How does a small protein hold on to a long, oily stretch of helices with charged groups scattered along its rim? It has to cover the nonpolar surface closely without stranding a charge away from water. That is the problem posed by this site on an ArsR/SmtB family transcription factor from an unclassified Thalassospira.

The target sequence is: MIENHIFKALADPTRRTIFEKLATAPRMNASTLRTGMEISQPAMSQHLAVLRQAKLIREDRQGRFVYYEVDPEGFGVIAQWVTKYRTYWPERIDALKATLKDMDQ

The starting binder, a three-helix miniprotein of 80 residues, is: GESEEERRRRYRRVLLALLFLLIEDKVFEAKENGDDDALEEARSYAKKGIEINRGHLDDEFLEFFEEVLERIEKVIRRRR

Folding the sequences together gives this model.
Amino acid sequence: MIENHIFKALADPTRRTIFEKLATAPRMNASTLRTGMEISQPAMSQHLAVLRQAKLIREDRQGRFVYYEVDPEGFGVIAQWVTKYRTYWPERIDALKATLKDMDQ
Amino acid sequence: GESEEERRRRYRRVLLALLFLLIEDKVFEAKENGDDDALEEARSYAKKGIEINRGHLDDEFLEFFEEVLERIEKVIRRRR
Repeated sequence: MIENHIFKALADPTRRTIFEKLATAPRMNASTLRTGMEISQPAMSQHLAVLRQAKLIREDRQGRFVYYEVDPEGFGVIAQWVTKYRTYWPERIDALKATLKDMDQ
Repeated sequence: GESEEERRRRYRRVLLALLFLLIEDKVFEAKENGDDDALEEARSYAKKGIEINRGHLDDEFLEFFEEVLERIEKVIRRRR
């Protein structure tokens, strides 16, 4: 399913960090994305490819420079899914808090 | 169209919702399997939610990540 493909792409902690950076800031090139991350350039390229194939990010080419940004198509799928379950959020939040309280016993 | 500000707000809200789901999954793993690493991951996601929400008025998640982080840290301290 589409959501399973997206969640598989975000299962990796490094890919989640990349996605968070792009979701909260303007477009960036790969070098800027690597700032503060302990990964090689080839590893970053592979992570970006996985995120791009999942349609979570897209390339914006300007001459010889490549910039990345959130892809509205993949984010649209996630946004629809989140909106579909919005009426259940208060109950899920309460259930999570209760679970954590039980674990503190 | 959607303005740039509206688009960034929408992206932020979706990201915060995903962090909630990841926290849910990891807390469940920690409870069911006794997996302390899963609990540390949940703590990390809660901290990220607080950071992303900093300086923004997103009422759906404003208190959630702070309260959940406090509870997760309390559980971690008891397991030490």

Every structure and every change in binding described here comes from computation, and none has been measured.

At the start, the binder's first helix lies along target residues such as Phe75, Trp89 and Leu96. Its second helix meets the target's Arg16 and Glu20, and its third follows the target from Ile93 to Asp104. Each new design makes substitutions in the working design, meaning the best binder so far.

What happens when Y11W, L15G and E67R go in together? The combination is predicted to be deleterious. In the starting binder, Tyr11 rests against the target's Val70 and Phe75, Leu15 against its Glu20, and Glu67 forms a salt bridge with its Lys97. The variant cannot be placed reliably on the target, so its contacts are unknown. A bulkier ring, a helix-loosening glycine and a reversed charge are all plausible causes.

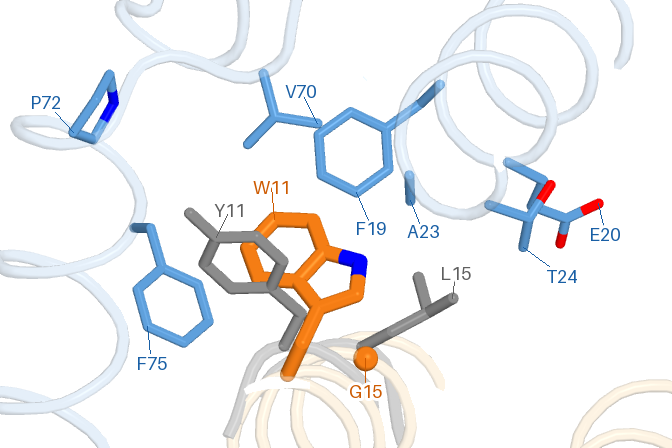
Y11W and L15G near the target's Glu20, Val70 and Phe75, with old side chains in gray, new ones in orange and target residues in blue. Each close-up shows one of several predicted models, with close polar atoms joined by dashes; the discussion ignores those that don't recur across predictions.

How does the binder fare with A30L, E41D and Y45E? These too are predicted to be deleterious. Binder Ala30 only grazes target Met103 and binder Glu41 has no steady partner, but Tyr45 lies against the target's Arg16 and hydrogen-bonds to it. That makes the lost tyrosine the natural suspect, though there is no trustworthy model of the new complex to check.

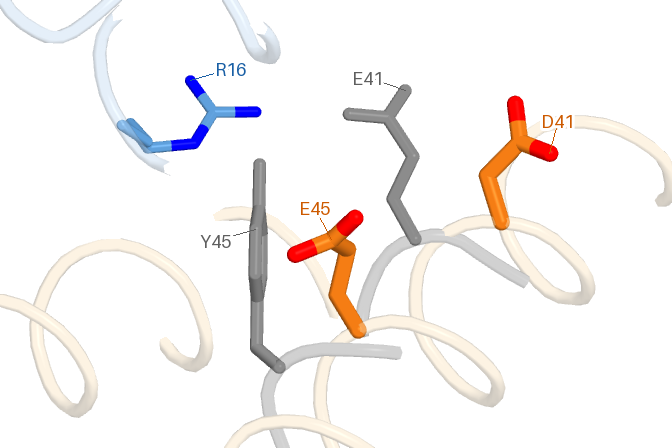
Y45E and E41D near target Arg16, with the variant laid onto the earlier design's pose.

What about R12L, I52V and R71G? This set is predicted to be beneficial, and it becomes the working design. Where the binder's Arg12 had no lasting contact, Leu12 settles against target Ala23 and Thr24, whose methyl groups suit a nonpolar neighbor. Binder Val52 just brushes target Glu20, while binder His56 gains a hydrogen bond to that glutamate and a contact with Thr24.

On the third helix, Gly71 gives up the arginine's hydrogen bond to the backbone of target Lys97 and nearly all its packing, and binder Glu60 loses its salt bridge to target Arg86. The gains around Leu12 may outweigh these losses, but the three substitutions are not separated.

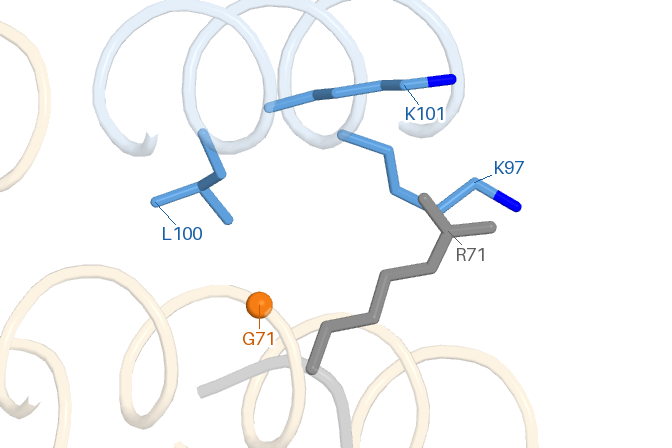
R71G beside the target's Lys97, Leu100 and Lys101.

Where do L15I, V68F and R78D take the new working design? The predicted effect is deleterious. Binder Phe68 reaches beyond target Leu96 to Ile93 and Lys97, but binder Ile15 nearly loses the leucine's contact with target Phe19. Binder Asp78 replaces a salt bridge and a backbone hydrogen bond to target Asp104 with a like charge. Repulsion there may contribute, even though binder Lys74 steps in to pair with Asp104.

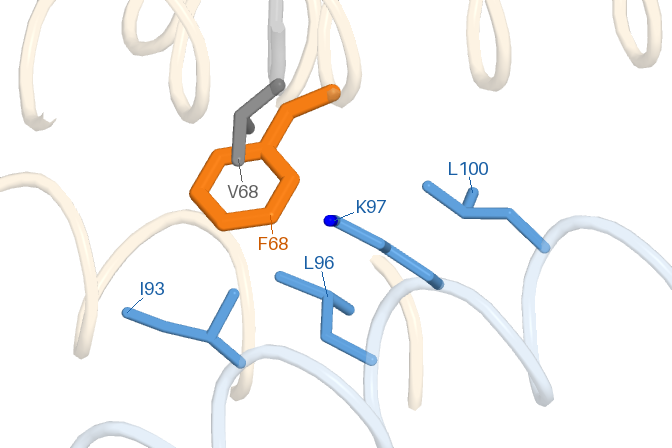
V68F among the target's Ile93, Leu96, Lys97 and Leu100.

Do Y45F, F64M and E67M make a difference? They are predicted to be neutral, and are not kept. Binder Phe45 stays against target Arg16 while losing Ala11, and binder Met64 takes over the contact with target Ile93. Binder Met67 trades a salt bridge with target Lys97 for nonpolar contact with it. In this combination, neither the tyrosine hydroxyl nor that charge pair appears essential.

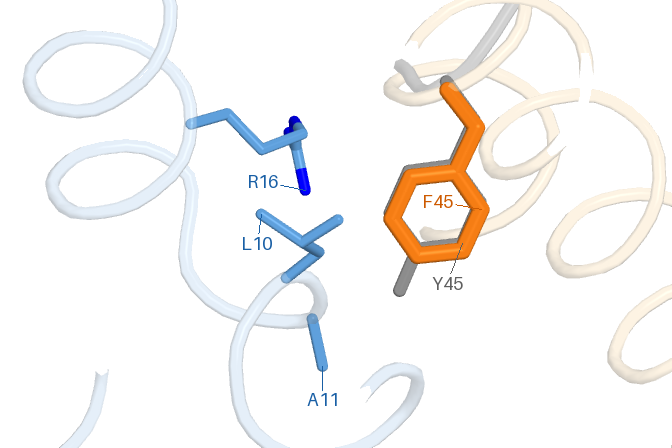
Y45F beside the target's Leu10, Ala11 and Arg16.

What if Y45F comes with L12R and F20Q instead? The prediction is strongly deleterious. In the working design, Phe20 sits among the target's Trp89, Arg92, Ile93 and Leu96, a largely nonpolar setting that should suit glutamine poorly. L12R also removes the leucine next to target Ala23 and Thr24. No dependable arrangement emerges for the variant, but since Y45F was tolerated before, suspicion falls on the other two.

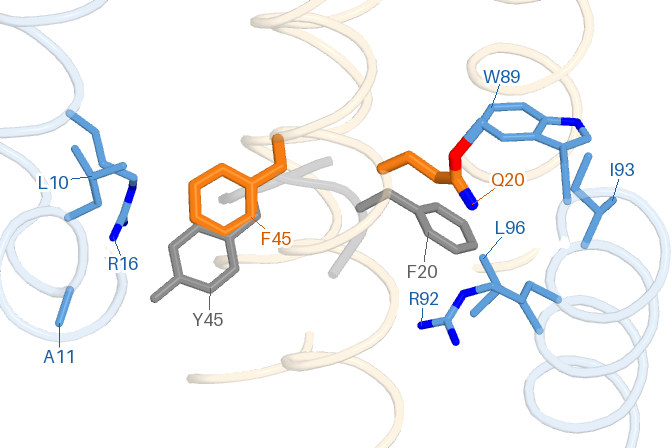
F20Q and Y45F with target residues including Arg16, Trp89, Ile93 and Leu96.

What does F64W do on its own? It comes out neutral in the prediction. The binder's Phe64 touches target Ile93, and tryptophan extends that contact to Trp89 and Pro90. There is evidently room for a larger ring, but covering more surface brings no clear advantage, so phenylalanine stays.

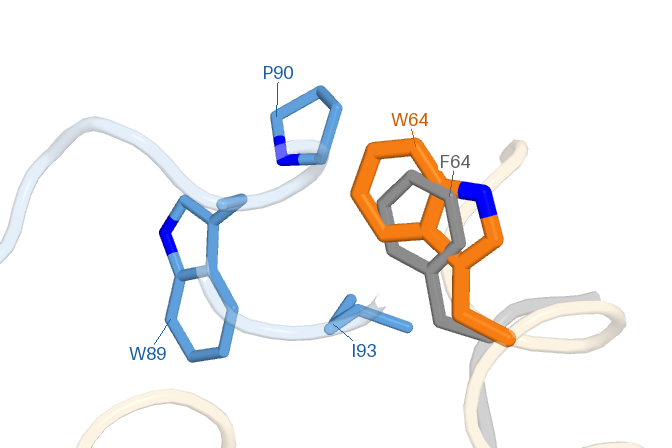
F64W next to the target's Trp89, Pro90 and Ile93.

How do E24G, K31Q and Y45R play out? Together they are predicted to be strongly deleterious. Beforehand, binder Glu24 pairs with target Arg92, binder Lys31 leans on target Met103, and binder Tyr45 covers target Ala11 and Arg16. Afterward, the binder's position is uncertain. Glycine removes the charge pair and may weaken the helix, while Arg45 would bring a positive charge toward the target's Arg16.

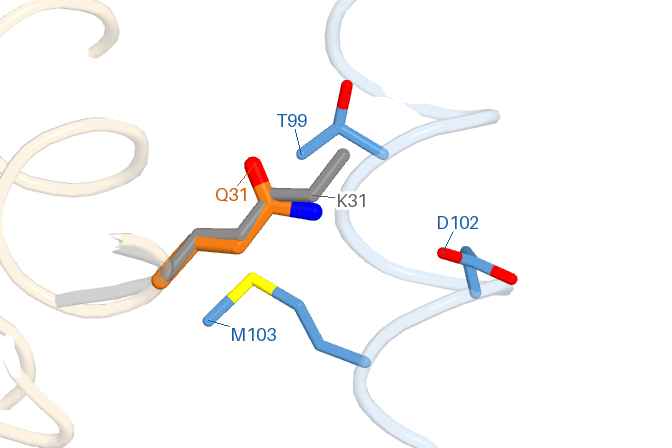
K31Q near target Thr99, Asp102 and Met103, with the variant laid onto the earlier design's pose.

What comes of L15I, L18E and L19I, all on the first helix? A deleterious change is predicted. The isoleucines retain the leucines' contacts with target Phe19 and Arg16. Binder position 18, however, shifts from target Ile78 to Phe7 and Leu10, now carrying a carboxylate. The cost of putting that charge among nonpolar side chains is a likely contributor, and binder His56 also loses its hydrogen bond to target Glu20.

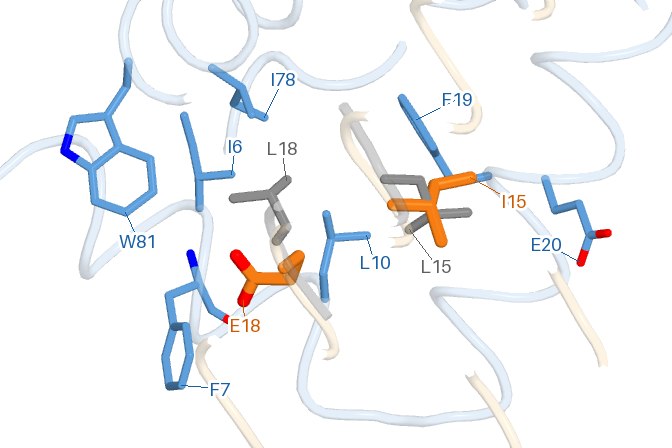
L18E and L15I with target residues including Phe7, Leu10, Phe19 and Ile78.

And Y11H, V27D and L39F? This design is predicted to be strongly deleterious. The binder's Tyr11 normally meets target Ala23, Val70 and Phe75, its Val27 meets target Leu96 and Leu100, and its Leu39 skims target Met103. The variant has no reliable docked structure. An aspartate facing leucines looks especially costly, although the smaller, more polar histidine could also matter.

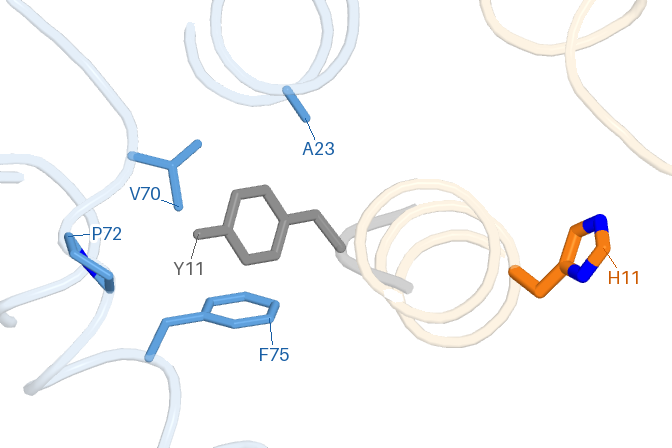
Y11H near target Ala23, Val70, Pro72 and Phe75, with the variant laid onto the earlier design's pose.

What is the effect of R8D, E24K and K74R? Again, the predicted outcome is strongly deleterious. Binder Arg8 had lain against target Ala23 and Thr24, and binder Lys74 had scarcely reached target Asp104. E24K turns the salt-bridge partner of target Arg92 into a like charge, which offers a simple explanation. With the new complex unresolved and another charge reversed at position 8, that remains an inference.

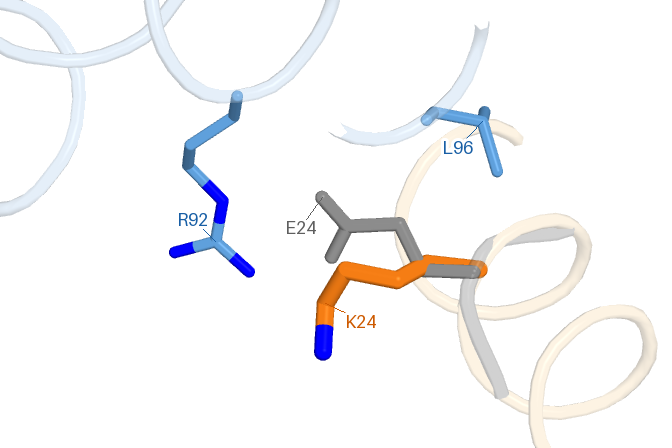
E24K near target Arg92 and Leu96, with the variant laid onto the earlier design's pose.

How does the working design respond to V52P alone? The substitution is predicted to be deleterious. Binder Val52 makes only glancing contact with target Glu20, and proline makes no steady contact at all. The other losses appear on the first helix, where Tyr11, Leu12 and Leu15 part from the target's Val70, Thr24 and Phe19, respectively. Proline lacks the backbone hydrogen that a helix uses for bonding, so it may distort the second helix and displace its neighbor.

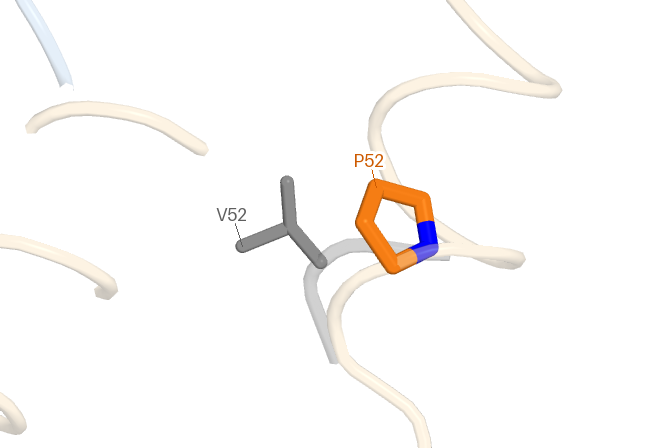
V52P with the old binder laid onto the new pose and no target residue close enough to be drawn.

What follows from V14A, L18F and L39V? The net prediction is neutral, so the working design stands. Binder Ala14 keeps the valine's contacts with target Phe75 and Ala79. Binder Phe18 spreads from target Ile78 to Ile2, Ile6, Phe7, Leu10 and Phe75. Meanwhile, binder Val39 has no steady partner and binder Leu21 loses target Trp81. Gains and losses may cancel, but position 18 appears to accept a larger nonpolar group.

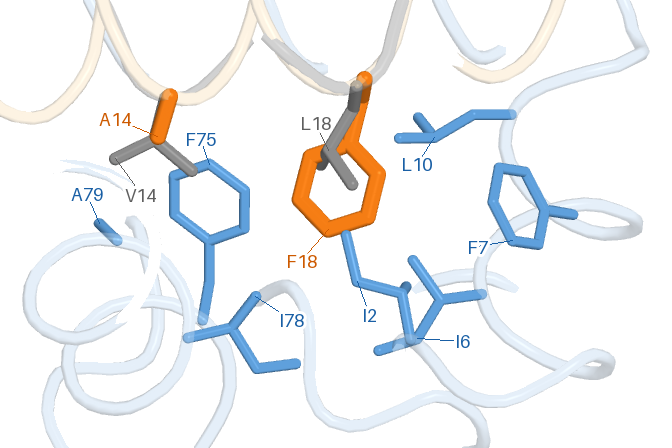
L18F and V14A with target residues including Ile6, Phe7, Phe75 and Ala79.

Does A17M change the picture? It is predicted to be neutral and is not carried forward. Binder Ala17 sits against target Val82 and Trp89, and methionine keeps both while reaching Arg86. The flexible chain seems to find room without improving the fit.

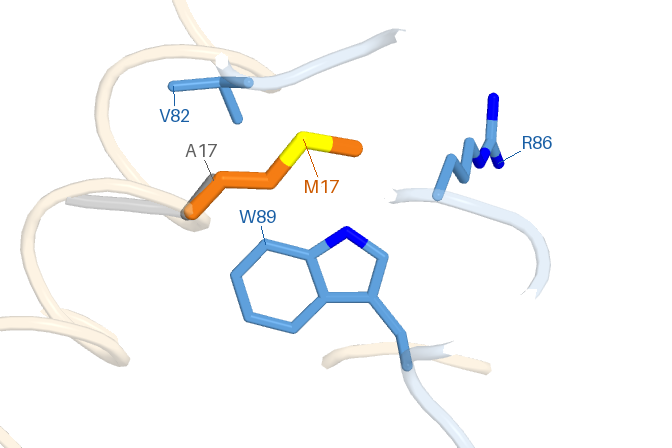
A17M beside the target's Val82, Arg86 and Trp89.

What about A17Q, joined by R8F and L21I? The trio is predicted to be strongly deleterious. It alters the binder's contacts with target Ala23 and Thr24 at position 8, Val82 and Trp89 at position 17, and Phe7, Trp81 and Trp89 at position 21. What replaces them cannot be modelled with confidence. Since methionine fits at 17, length alone is an unlikely cause; glutamine's polarity, isoleucine's branching or the loss of Arg8 could each be responsible.

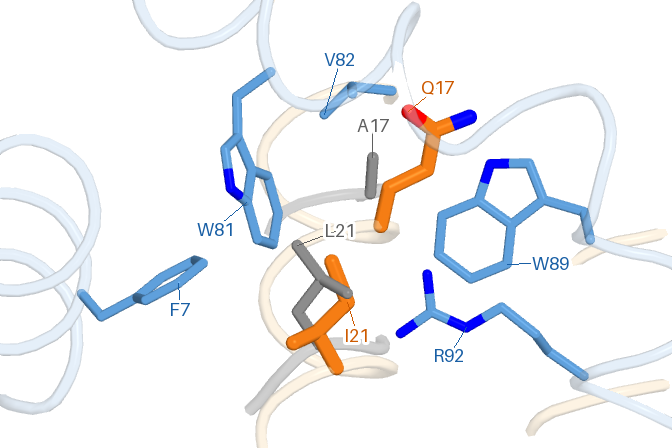
L21I and A17Q with target residues including Phe7, Trp81, Val82 and Trp89.

What does L22M do by itself? It is predicted to be strongly beneficial, and joins the working design. Binder Leu22 touches target Phe7, whereas methionine reaches both Phe7 and Leu10. Its longer, unbranched chain probably follows this nonpolar patch more closely. Elsewhere, binder Ile23 meets target Leu96, binder Ser44 hydrogen-bonds to target Arg16, and binder Glu67 regains its packing against target Lys97, suggesting that the whole binder seats better.

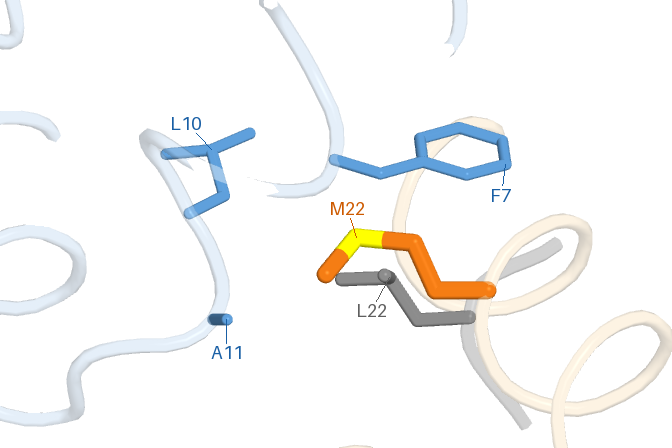
L22M beside the target's Phe7, Leu10 and Ala11.

With Met22 in place, how do R8I, E24I and E51M fare? They are predicted to be deleterious. Binder Ile8 preserves the contact with target Thr24, and position 51 still has no steady partner. Binder Ile24 exchanges the salt bridge to target Arg92 for contact with target Leu96, which binder Phe20 no longer touches. New contacts, including a salt bridge from binder Lys31 to target Asp102, apparently do not compensate.

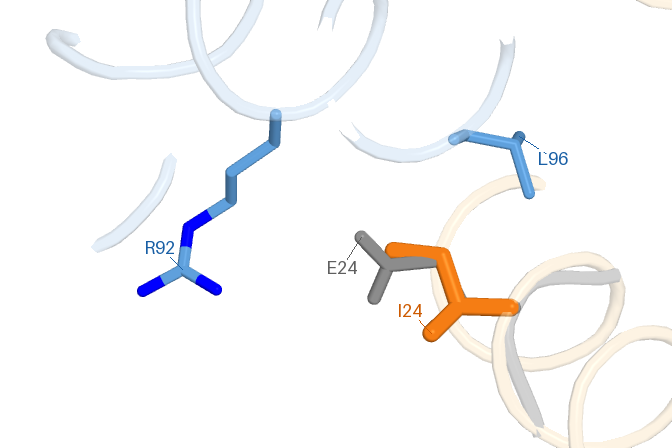
E24I near the target's Arg92 and Leu96.

What happens with L12I, a swap between isomers? The predicted effect is strongly deleterious. Both side chains touch target Thr24, so the local contact does not explain it. Farther off, binder Arg8, Leu18 and Met22 lose target Thr24, Val82 and Phe7, respectively, while other contacts form, including a hydrogen bond from binder Tyr45 to target Arg16. Isoleucine branches next to the backbone and may shift how the first helix lies.

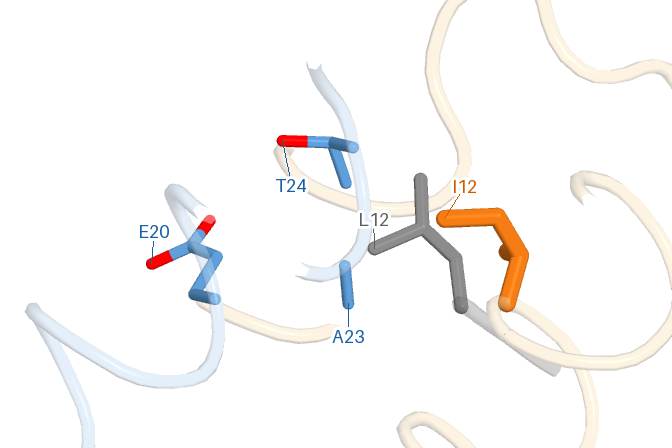
L12I beside the target's Glu20, Ala23 and Thr24.

The best design overall carries R12L, L22M, I52V and R71G, and is predicted to bind far better than the starting one. Its sequence is: GESEEERRRRYLRVLLALLFLMIEDKVFEAKENGDDDALEEARSYAKKGIEVNRGHLDDEFLEFFEEVLEGIEKVIRRRR

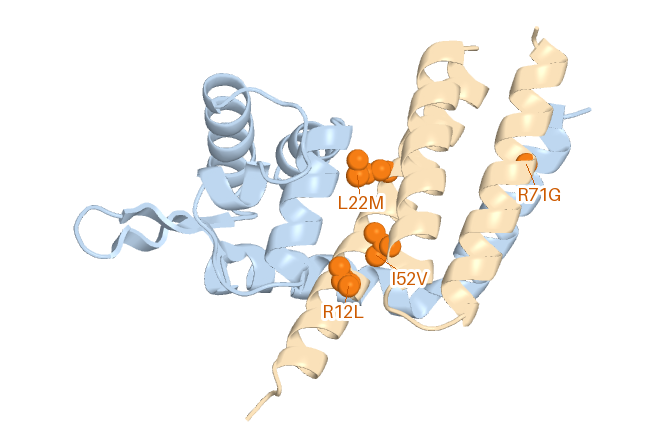
The whole final complex, with the target in pale blue, the binder in pale orange and side chains that differ from the start as orange spheres.

For this target, the predictions favor a long nonpolar face on the binder's first helix. Tyr11 and Val14 cover the target's Phe75 region; Leu18, Leu21 and Met22 cover the patch around its Phe7 and Leu10; and Phe20 and Val27 follow it from Trp89 to Leu100. Single substitutions give the clearest evidence that shape matters, with methionine preferred over leucine at 22 and leucine over isoleucine at 12. Extra bulk at binder positions 17 and 64 is tolerated without predicted gain.

Around that face, the favored designs keep an aromatic ring at 45 against target Arg16, an acid at 24 for target Arg92, and an arginine at 78 for target Asp104, though these preferences rest on grouped substitutions. The predictions argue against proline at 52 in the second helix and, less directly, against like charges across the interface and polar or charged side chains at nonpolar binder positions such as 18, 20 and 27.